# Fitting a minibinder to a bacterial SAM-dependent methyltransferase

A loop methionine is the most distinctive residue of this site on a bacterial SAM-dependent methyltransferase. Its flexible, nonpolar side chain lies near helices rich in leucine, isoleucine and phenylalanine, on a surface that also bears several positive charges.

Target sequence: MKEPFLEPILRKMRVNKVLPTIRRYPDCRLLDVGCGWDNLLLNTVGPFIGSGVGIDFKVRESESARIKTIRMTMTASLPFEAESFDIVTMLAVLEHLSDPPGMMRETERILKVGGRLVLTVPSKIARPVLQFLCYRLKIVSEPEMRDHKQYYDRGALEKLFSQTGMIIEHHRYFEMGMNNFCVARKR

The starting binder, 91 residues long: MSEEDKKKFEEIKKILDKAKEKGLSKSQLGELLLILLAIFADDFVVEFDENDNANVYKYSEEDSDKKEHILTMTPEEIDEYYEEIYNKYLK

Structure prediction before any mutation:
Amino acid sequence: MKEPFLEPILRKMRVNKVLPTIRRYPDCRLLDVGCGWDNLLLNTVGPFIGSGVGIDFKVRESESARIKTIRMTMTASLPFEAESFDIVTMLAVLEHLSDPPGMMRETERILKVGGRLVLTVPSKIARPVLQFLCYRLKIVSEPEMRDHKQYYDRGALEKLFSQTGMIIEHHRYFEMGMNNFCVARKR
Amino acid sequence: MSEEDKKKFEEIKKILDKAKEKGLSKSQLGELLLILLAIFADDFVVEFDENDNANVYKYSEEDSDKKEHILTMTPEEIDEYYEEIYNKYLK
């Protein structure tokens, strides 16, 4: 499996960044959008949550008493009832979506009132950092740089959420400012 | 040093060793070390300027869009810092 030079550590850091937030909601029902082939987030938080569903187009389907994975395309039409989840996570997903506003509306639909979307998404400074790593240090390839379609800052996230009834409760940059951590709540 | 810090330095060493295998110079390894430390430090950012100085900032706890300049390191200071960290934590 081809993987960017820093991705193994960055992937672990994304999970570690969101873990404290998820731990605040014991026994929650969590949907992980873009859970990956290895279902890393749900396998990490499983002991703390009530139940979890992971979706990804490349995950192996499985089901235990509390954790289920579904192989599917992630579009703005998800096969879940309204107000089904306490928490929805999207770690490094938003930048790959063809219809971010549509997905945010769908997320709002499936979240319970008072439920939360927890996401990470590359920030705008990730581009010049990747360029430095590629051209100055030569440890990132040009194909790895071209893999990112959309970058966000806090303003872009606020604009995206302004089209929904969700409000941003928390926003921080992390990973040398290359990533956004954002928690939005359904009113 | 905490167990978490030990794990972070183990990861940093692995990455620096791979970079050495790719032929990075000592100065490039120093630049990479600063980037890795900033990645592991939750709120820090490093930017390199036209003279290859490293400008270090920390994001504000109150306003995530604000950052405060903490220090600047010259290329010579970066090299010295790399040697210090390597000898103390990575050897």
């Amino acid at each position: 499996m081809k993987e960017p030079f820093l991705e193994p550590i960055l992937r672990k850091m994304r999970v570690n960044k969101v873990l404290p937030t998820i731990r605040r909601y014991p026994d929650c029902r969590l949907l992980d959008v873009g859970c990956g082939w290895d279902n890393l987030l749900l396998n990490t938080v499983g002991p703390f949550i009530g139940s979890g569903v992971g979706i990804d187009f490349k995950v192996r389907e499985s089901e235990s008493a509390r954790i289920k994975t579904i192989r599917m395309t992630m579009t703005a039409s998800l096969p879940f009832e309204a107000e089904s989840f306490d928490i929805v996570t999207m770690l490094a997903v938003l930048e790959h979506l063809s219809d971010p506003p549509g997905m945010m509306r769908e997320t709002e639909r499936i979240l319970k009132v008072g439920g939360r979307l927890v996401l990470t998404v590359p920030s705008k400074i990730a581009r010049p950092v990747l360029q430095f790593l590629c051209y100055r240090l030569k440890i990132v390839s040009e194909p790895e740089m071209r893999d990112h379609k959309q970058y966000y800052d806090r303003g872009a996230l606020e604009k995206l959420f302004s089209q929904t009834g969700m409000i941003i409760e928390h926003h921080r940059y992390f990973e040398m400012g290359m990533n956004n951590f954002c928690v939005a709540r359904k009113r | 040093m905490s167990e978490e810090d030990k794990k972070k330095f183990e990861e940093i060493k692995k990455i620096l060793d791979k970079a050495k295998e790719k032929g990075l110079s000592k100065s490039q390894l120093g630049e990479l070390l600063l980037i890795l430390l900033a990645i592991f430090a939750d709120d820090f950012v490093v930017e390199f300027d036209e003279n290859d100085n490293a400008n270090v900032y920390k994001y504000s706890e109150e306003d995530s869009d604000k950052k405060e300049h903490i220090l600047t390191m010259t290329p010579e200071e970066i090299d010295e810092y790399y040697e210090e960290i390597y000898n103390k934590y990575l050897k």

Every structure and binding effect described here is inferred by computation, and none has been measured. In the starting model, the binder's first helix lies against target Phe5, Leu6 and Ile9, while its second reaches target Phe132, Arg136 and that methionine, Met176. A later binder loop runs past target Arg172 and Tyr173. Each mutant is made from, and compared with, the best design so far, called the incumbent.

## 1. Ile15Val

Ile15, in the binder's first helix, rests against target Phe5 and Leu6. With valine there, predicted affinity increases, and the mutant becomes the incumbent. Val15 keeps both partners, and binder Ile39 picks up target Leu10. Trimming a carbon while keeping a branched, nonpolar side chain may let the helices settle closer to the target.

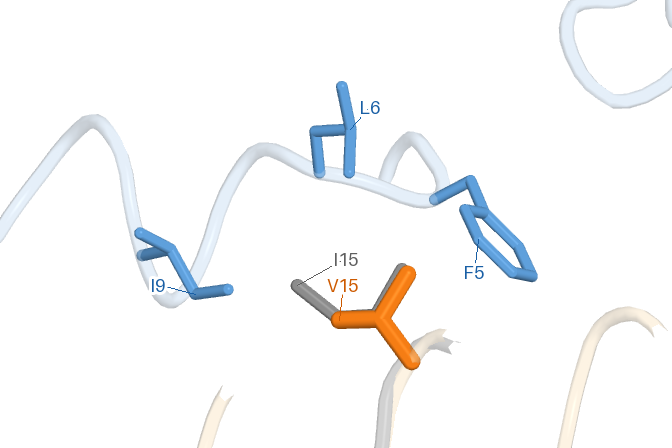
Ile15Val beside target Phe5, Leu6 and Ile9, with the old side chain in gray, the new one in orange and target residues in blue. The close-ups each come from a single predicted structure, whose polar contacts are dashed; the text goes by what most predictions agree on, which may be fewer bonds.

## 2. Ser64Glu

Binder loop residue Ser64 hydrogen-bonds to target Arg154 and His171 and also touches Arg172. Computed binding goes down sharply with glutamate, so serine stays. The model cannot place this mutant reliably, leaving no new contacts to interpret. Nearby arginines evidently do not guarantee that an acid will fit.

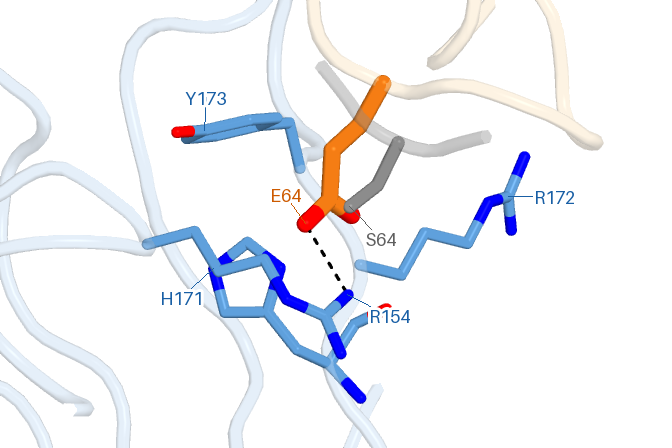
Ser64Glu with target Arg154, His171, Arg172 and Tyr173.

## 3. Lys18Val

Lys18, in the binder's first helix, leans on target Phe5. The predicted effect of valine is strongly negative, and the change is dropped. Val18 still meets the ring, but binder Lys22 loses it and binder Ile39 leaves target Leu10, despite gains at target Arg136 and Leu137. Lysine's long hydrocarbon stem probably covers the ring better, and valine is also a poorer helix former.

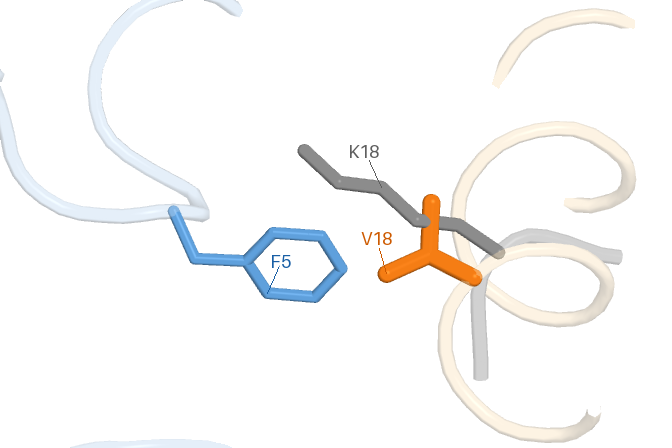
Lys18Val next to target Phe5.

## 4. Lys22Thr + Glu61Met

Further along that binder helix, Lys22 contacts target Phe5 and Ile139, while binder loop residue Glu61 grazes target Arg172. The modelled interaction gets weaker, so neither change is kept.

Thr22 hardly reaches the old partners, whereas Met61 makes a backbone hydrogen bond with target Tyr173. Among other shifts, binder Asp42 trades its salt bridge with target Lys17 for a hydrogen bond to the target Glu175 backbone. Lost reach at position 22 could be the cost, but the two changes cannot be separated.

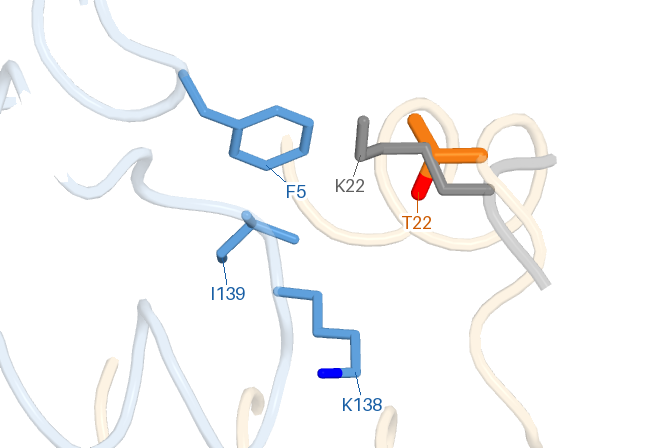
Lys22Thr with target Phe5, Lys138 and Ile139.

## 5. Glu11Phe

Glu11, in the binder's first helix, only brushes target Ile9. The phenylalanine mutant is far less likely to bind, by the model, and the incumbent stands. No trustworthy arrangement of the complex emerges, so contacts cannot tell us why a ring fares badly beside this nonpolar neighbour.

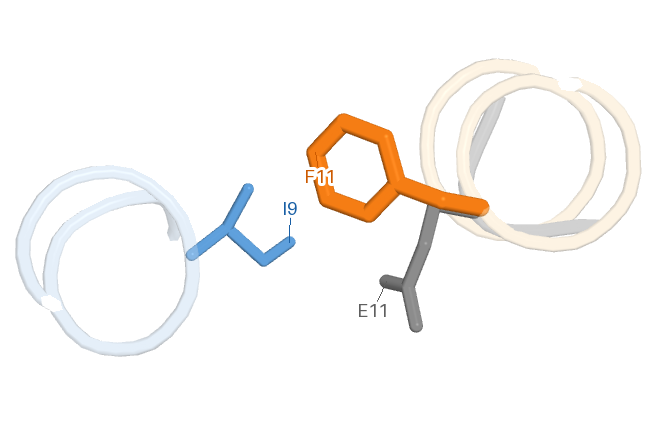
Glu11Phe near target Ile9.

## 6. Val45Ala + Ser64Leu

Val45, on the binder's first strand, touches target Met176, and binder Ser64 still hydrogen-bonds to target Arg154 and His171. Computed binding goes up, and both changes are carried forward.

Ala45 retains target Met176, while Leu64 takes up a different patch, formed by target Lys124, Ile125, Tyr173 and Gly177. Binder Ile39, Val46 and Tyr59 also close in on the methionine, as binder Ile35 leaves it and Asp42 and Asp43 lose their salt bridges. The pair appears to exchange polar contacts for better nonpolar burial, though neither change can take sole credit.

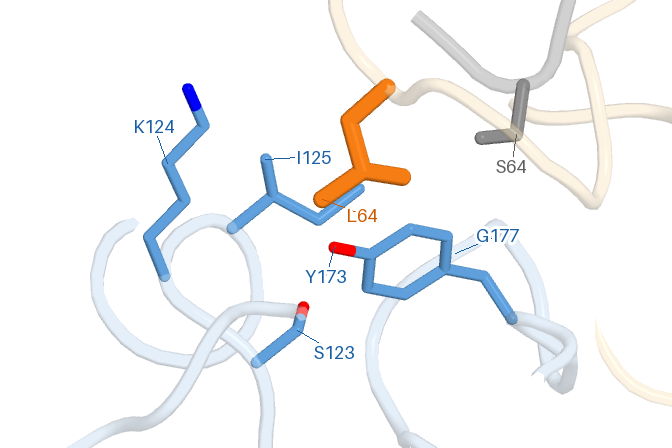
Ser64Leu, with the old binder laid onto the new pose, among target Ser123, Lys124, Ile125, Tyr173 and Gly177.

## 7. Glu31Asp

From the binder's second helix, Glu31 lies against target Phe132 and forms a salt bridge with target Arg136. Shortening it makes predicted affinity decrease steeply, so glutamate remains. Asp31 keeps both interactions, and the contacts therefore do not explain the loss. Perhaps the shorter side chain makes them with poorer geometry.

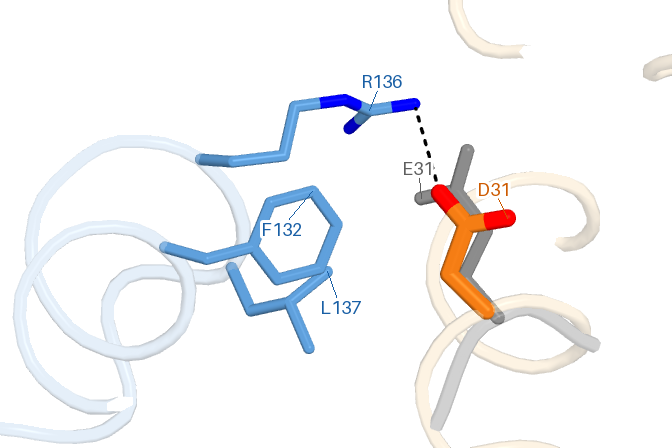
Glu31Asp with target Phe132, Arg136 and Leu137.

## 8. Glu31Gln + Leu64Phe

Binder Glu31, the partner of target Phe132 and Arg136, now changes together with binder Leu64, which sits among target Lys124, Ile125, Tyr173 and Gly177. The modelled interaction gets much weaker, and the pair is discarded.

Gln31 still touches the phenylalanine but, being neutral, loses the salt bridge, although binder Asp52 gains one to the same arginine. Phe64 holds only Ile125 and Gly177 of its target patch. The missing charge, an ill-fitting ring or both could be responsible.

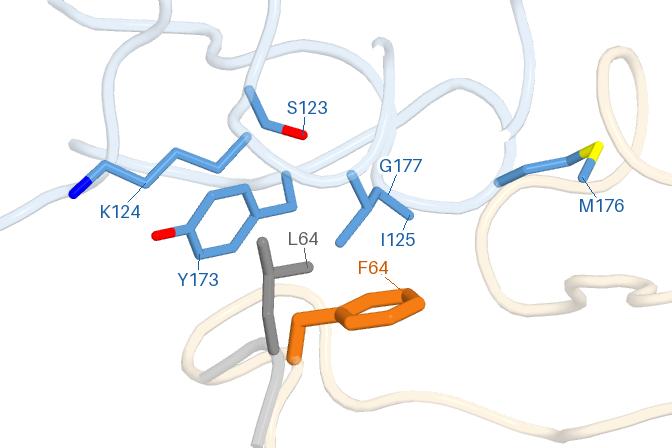
Leu64Phe with the target residues around Lys124, Ile125, Tyr173 and Gly177.

## 9. Leu24Val

Leu24, in the loop joining the binder's first two helices, contacts target Ile139. Here valine has a negative predicted effect, and leucine is retained. Val24 merely skims target Leu137 and Ile139, which suggests that it is too short to cover this nonpolar patch. A salt bridge gained between binder Asp52 and target Arg136 does not make up the difference.

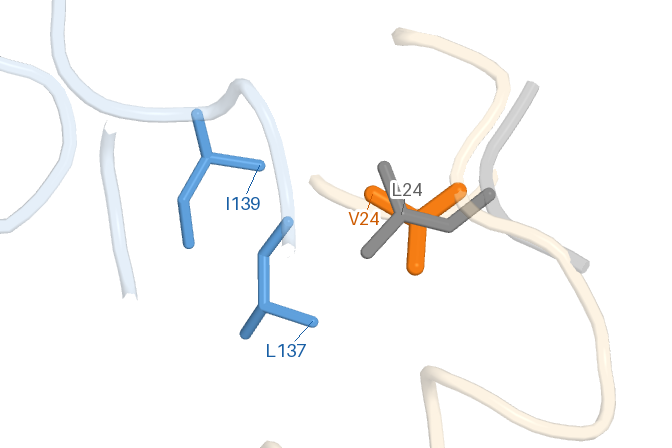
Leu24Val beside target Leu137 and Ile139.

## 10. Phe44Ile + Glu47Leu

Both positions lie on the binder's first strand, where Phe44 has a glancing contact with target Met176 and Glu47 has no consistent target partner. Predicted affinity increases, making this mutant the incumbent.

Ile44 remains marginal to the methionine, Leu47 just reaches target Ile125 and Val129, and binder Val46 loosens its contact with target Met176. These contacts do not account for the gain. A change in how the strand sits is possible, but cannot be assigned to either residue.

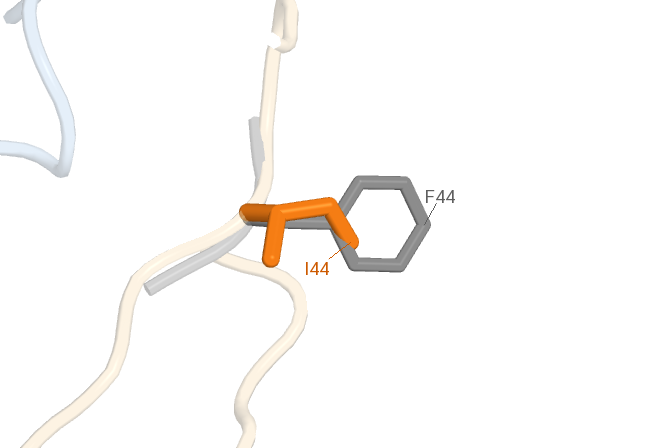
Phe44Ile, with no target residue close enough to be drawn.

## 11. Tyr59Met

Binder loop residue Tyr59 lies against target Tyr173, Met176 and Gly177, hydrogen-bonding to the glycine's backbone. With methionine the modelled interaction gets stronger, and the change is kept.

Met59 holds only target Met176, and binder Glu62 loses its salt bridge with target Arg172. However, binder Asp42 now touches target Phe174 and hydrogen-bonds to the target backbone at Glu175 and Met176. A slimmer, flexible side chain may allow this neighbouring binder loop to seat itself, placing the benefit away from the changed residue.

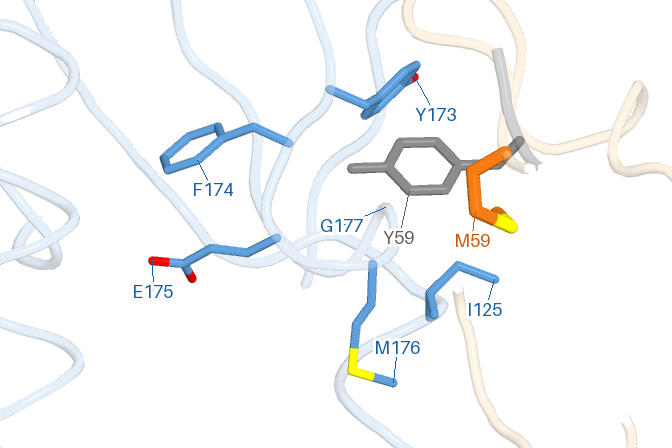
Tyr59Met with target Ile125 and the stretch from Tyr173 to Gly177.

## 12. Phe40His

Phe40, in the binder's second helix, makes only light contact with target Ile9. Computed binding is essentially unchanged with histidine, so the incumbent keeps phenylalanine. His40 rests against target Met13, suggesting that either ring can be accommodated without a clear advantage.

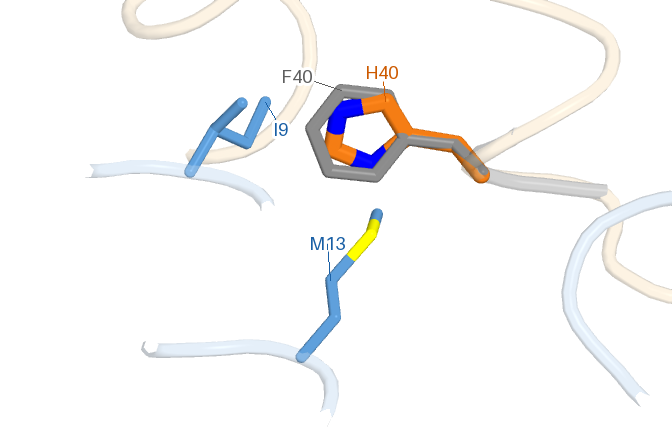
Phe40His near target Ile9 and Met13.

## 13. Val46Met

On the binder's first strand, Val46 sits just within reach of target Val129 and Met176. By the model, the methionine mutant is less likely to bind, and it is set aside. Despite its length, Met46 only grazes target Met176. The contacts say little, but valine's preference for strands may help support this part of the fold.

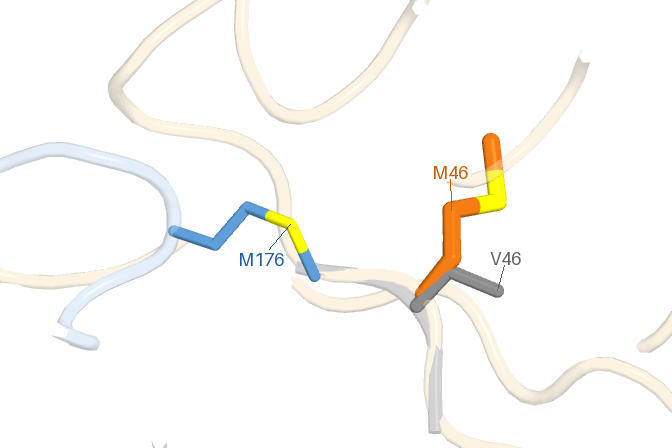
Val46Met beside target Met176.

## 14. Leu64Lys

Binder Leu64 still occupies the patch of target Lys124, Ile125, Tyr173 and Gly177. Predicted affinity decreases with lysine, and leucine stays. Lys64 keeps the tyrosine but turns to form a salt bridge with target Asp153. Binder Asp65 loses its bridge to target Lys124, while binder Glu62 regains target Arg172. The new charge pairs apparently cannot replace leucine's nonpolar fit.

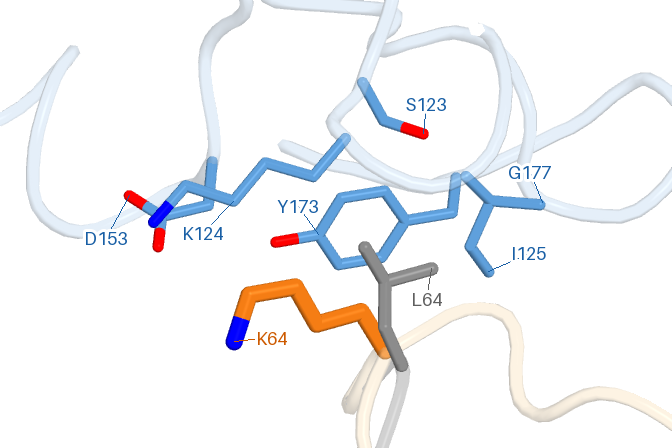
Leu64Lys with target Ser123, Lys124, Ile125, Asp153, Tyr173 and Gly177.

## 15. Phe48Leu

Phe48, on the binder's first strand, meets target Phe132. Leucine sends computed binding far down and is not adopted. Leu48 touches the same residue, so the loss probably reflects the quality of the contact: an aromatic ring offers a broad, flat surface that leucine lacks.

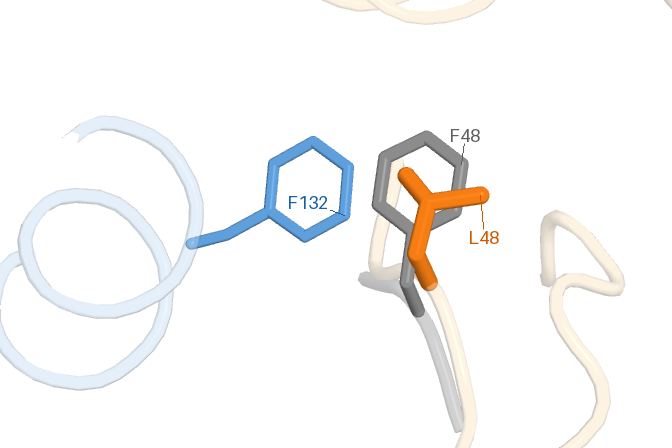
Phe48Leu next to target Phe132.

## The final design

The best design is the mutant from step 11, which carries Ile15Val + Phe44Ile + Val45Ala + Glu47Leu + Tyr59Met + Ser64Leu. Its interface is modelled with confidence, and its predicted binding is far stronger than that of the starting binder.

Final sequence: MSEEDKKKFEEIKKVLDKAKEKGLSKSQLGELLLILLAIFADDIAVLFDENDNANVYKMSEEDLDKKEHILTMTPEEIDEYYEEIYNKYLK

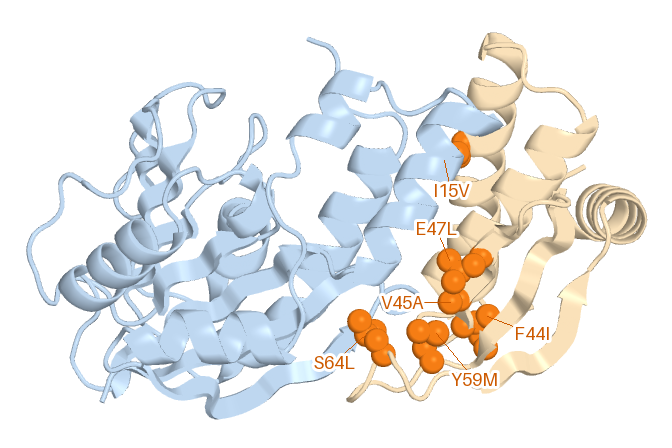
The whole final complex, with the target in pale blue, the binder in pale orange and side chains that differ from the start as orange spheres.

## What this target wants

Around target Phe5, Leu6 and Ile9, the predictions favor a compact valine at binder position 15, with long lysine stems at 18 and, less certainly, 22. Target Leu137 and Ile139 are covered by binder Leu24 and Leu32, with leucine's reach preferred to valine's at 24. At target Phe132 and Arg136, the model strongly favors an aromatic ring at binder position 48 and the full length of glutamate at 31.

Target Met176 is surrounded by the binder's small or aliphatic Ala38, Ile39 and Ala45 and its flexible Met59, while binder Asp42 hydrogen-bonds to the backbone of that target loop. Nearby, leucine is the favored residue among those tried at binder position 64, lying between target Ile125 and Tyr173.

The predictions argue against either charge at binder position 64, phenylalanine at 11, methionine at 46 and smaller side chains at 18, 24, 31 or 48. Even a conservative change that keeps the same target partners can carry a large predicted cost.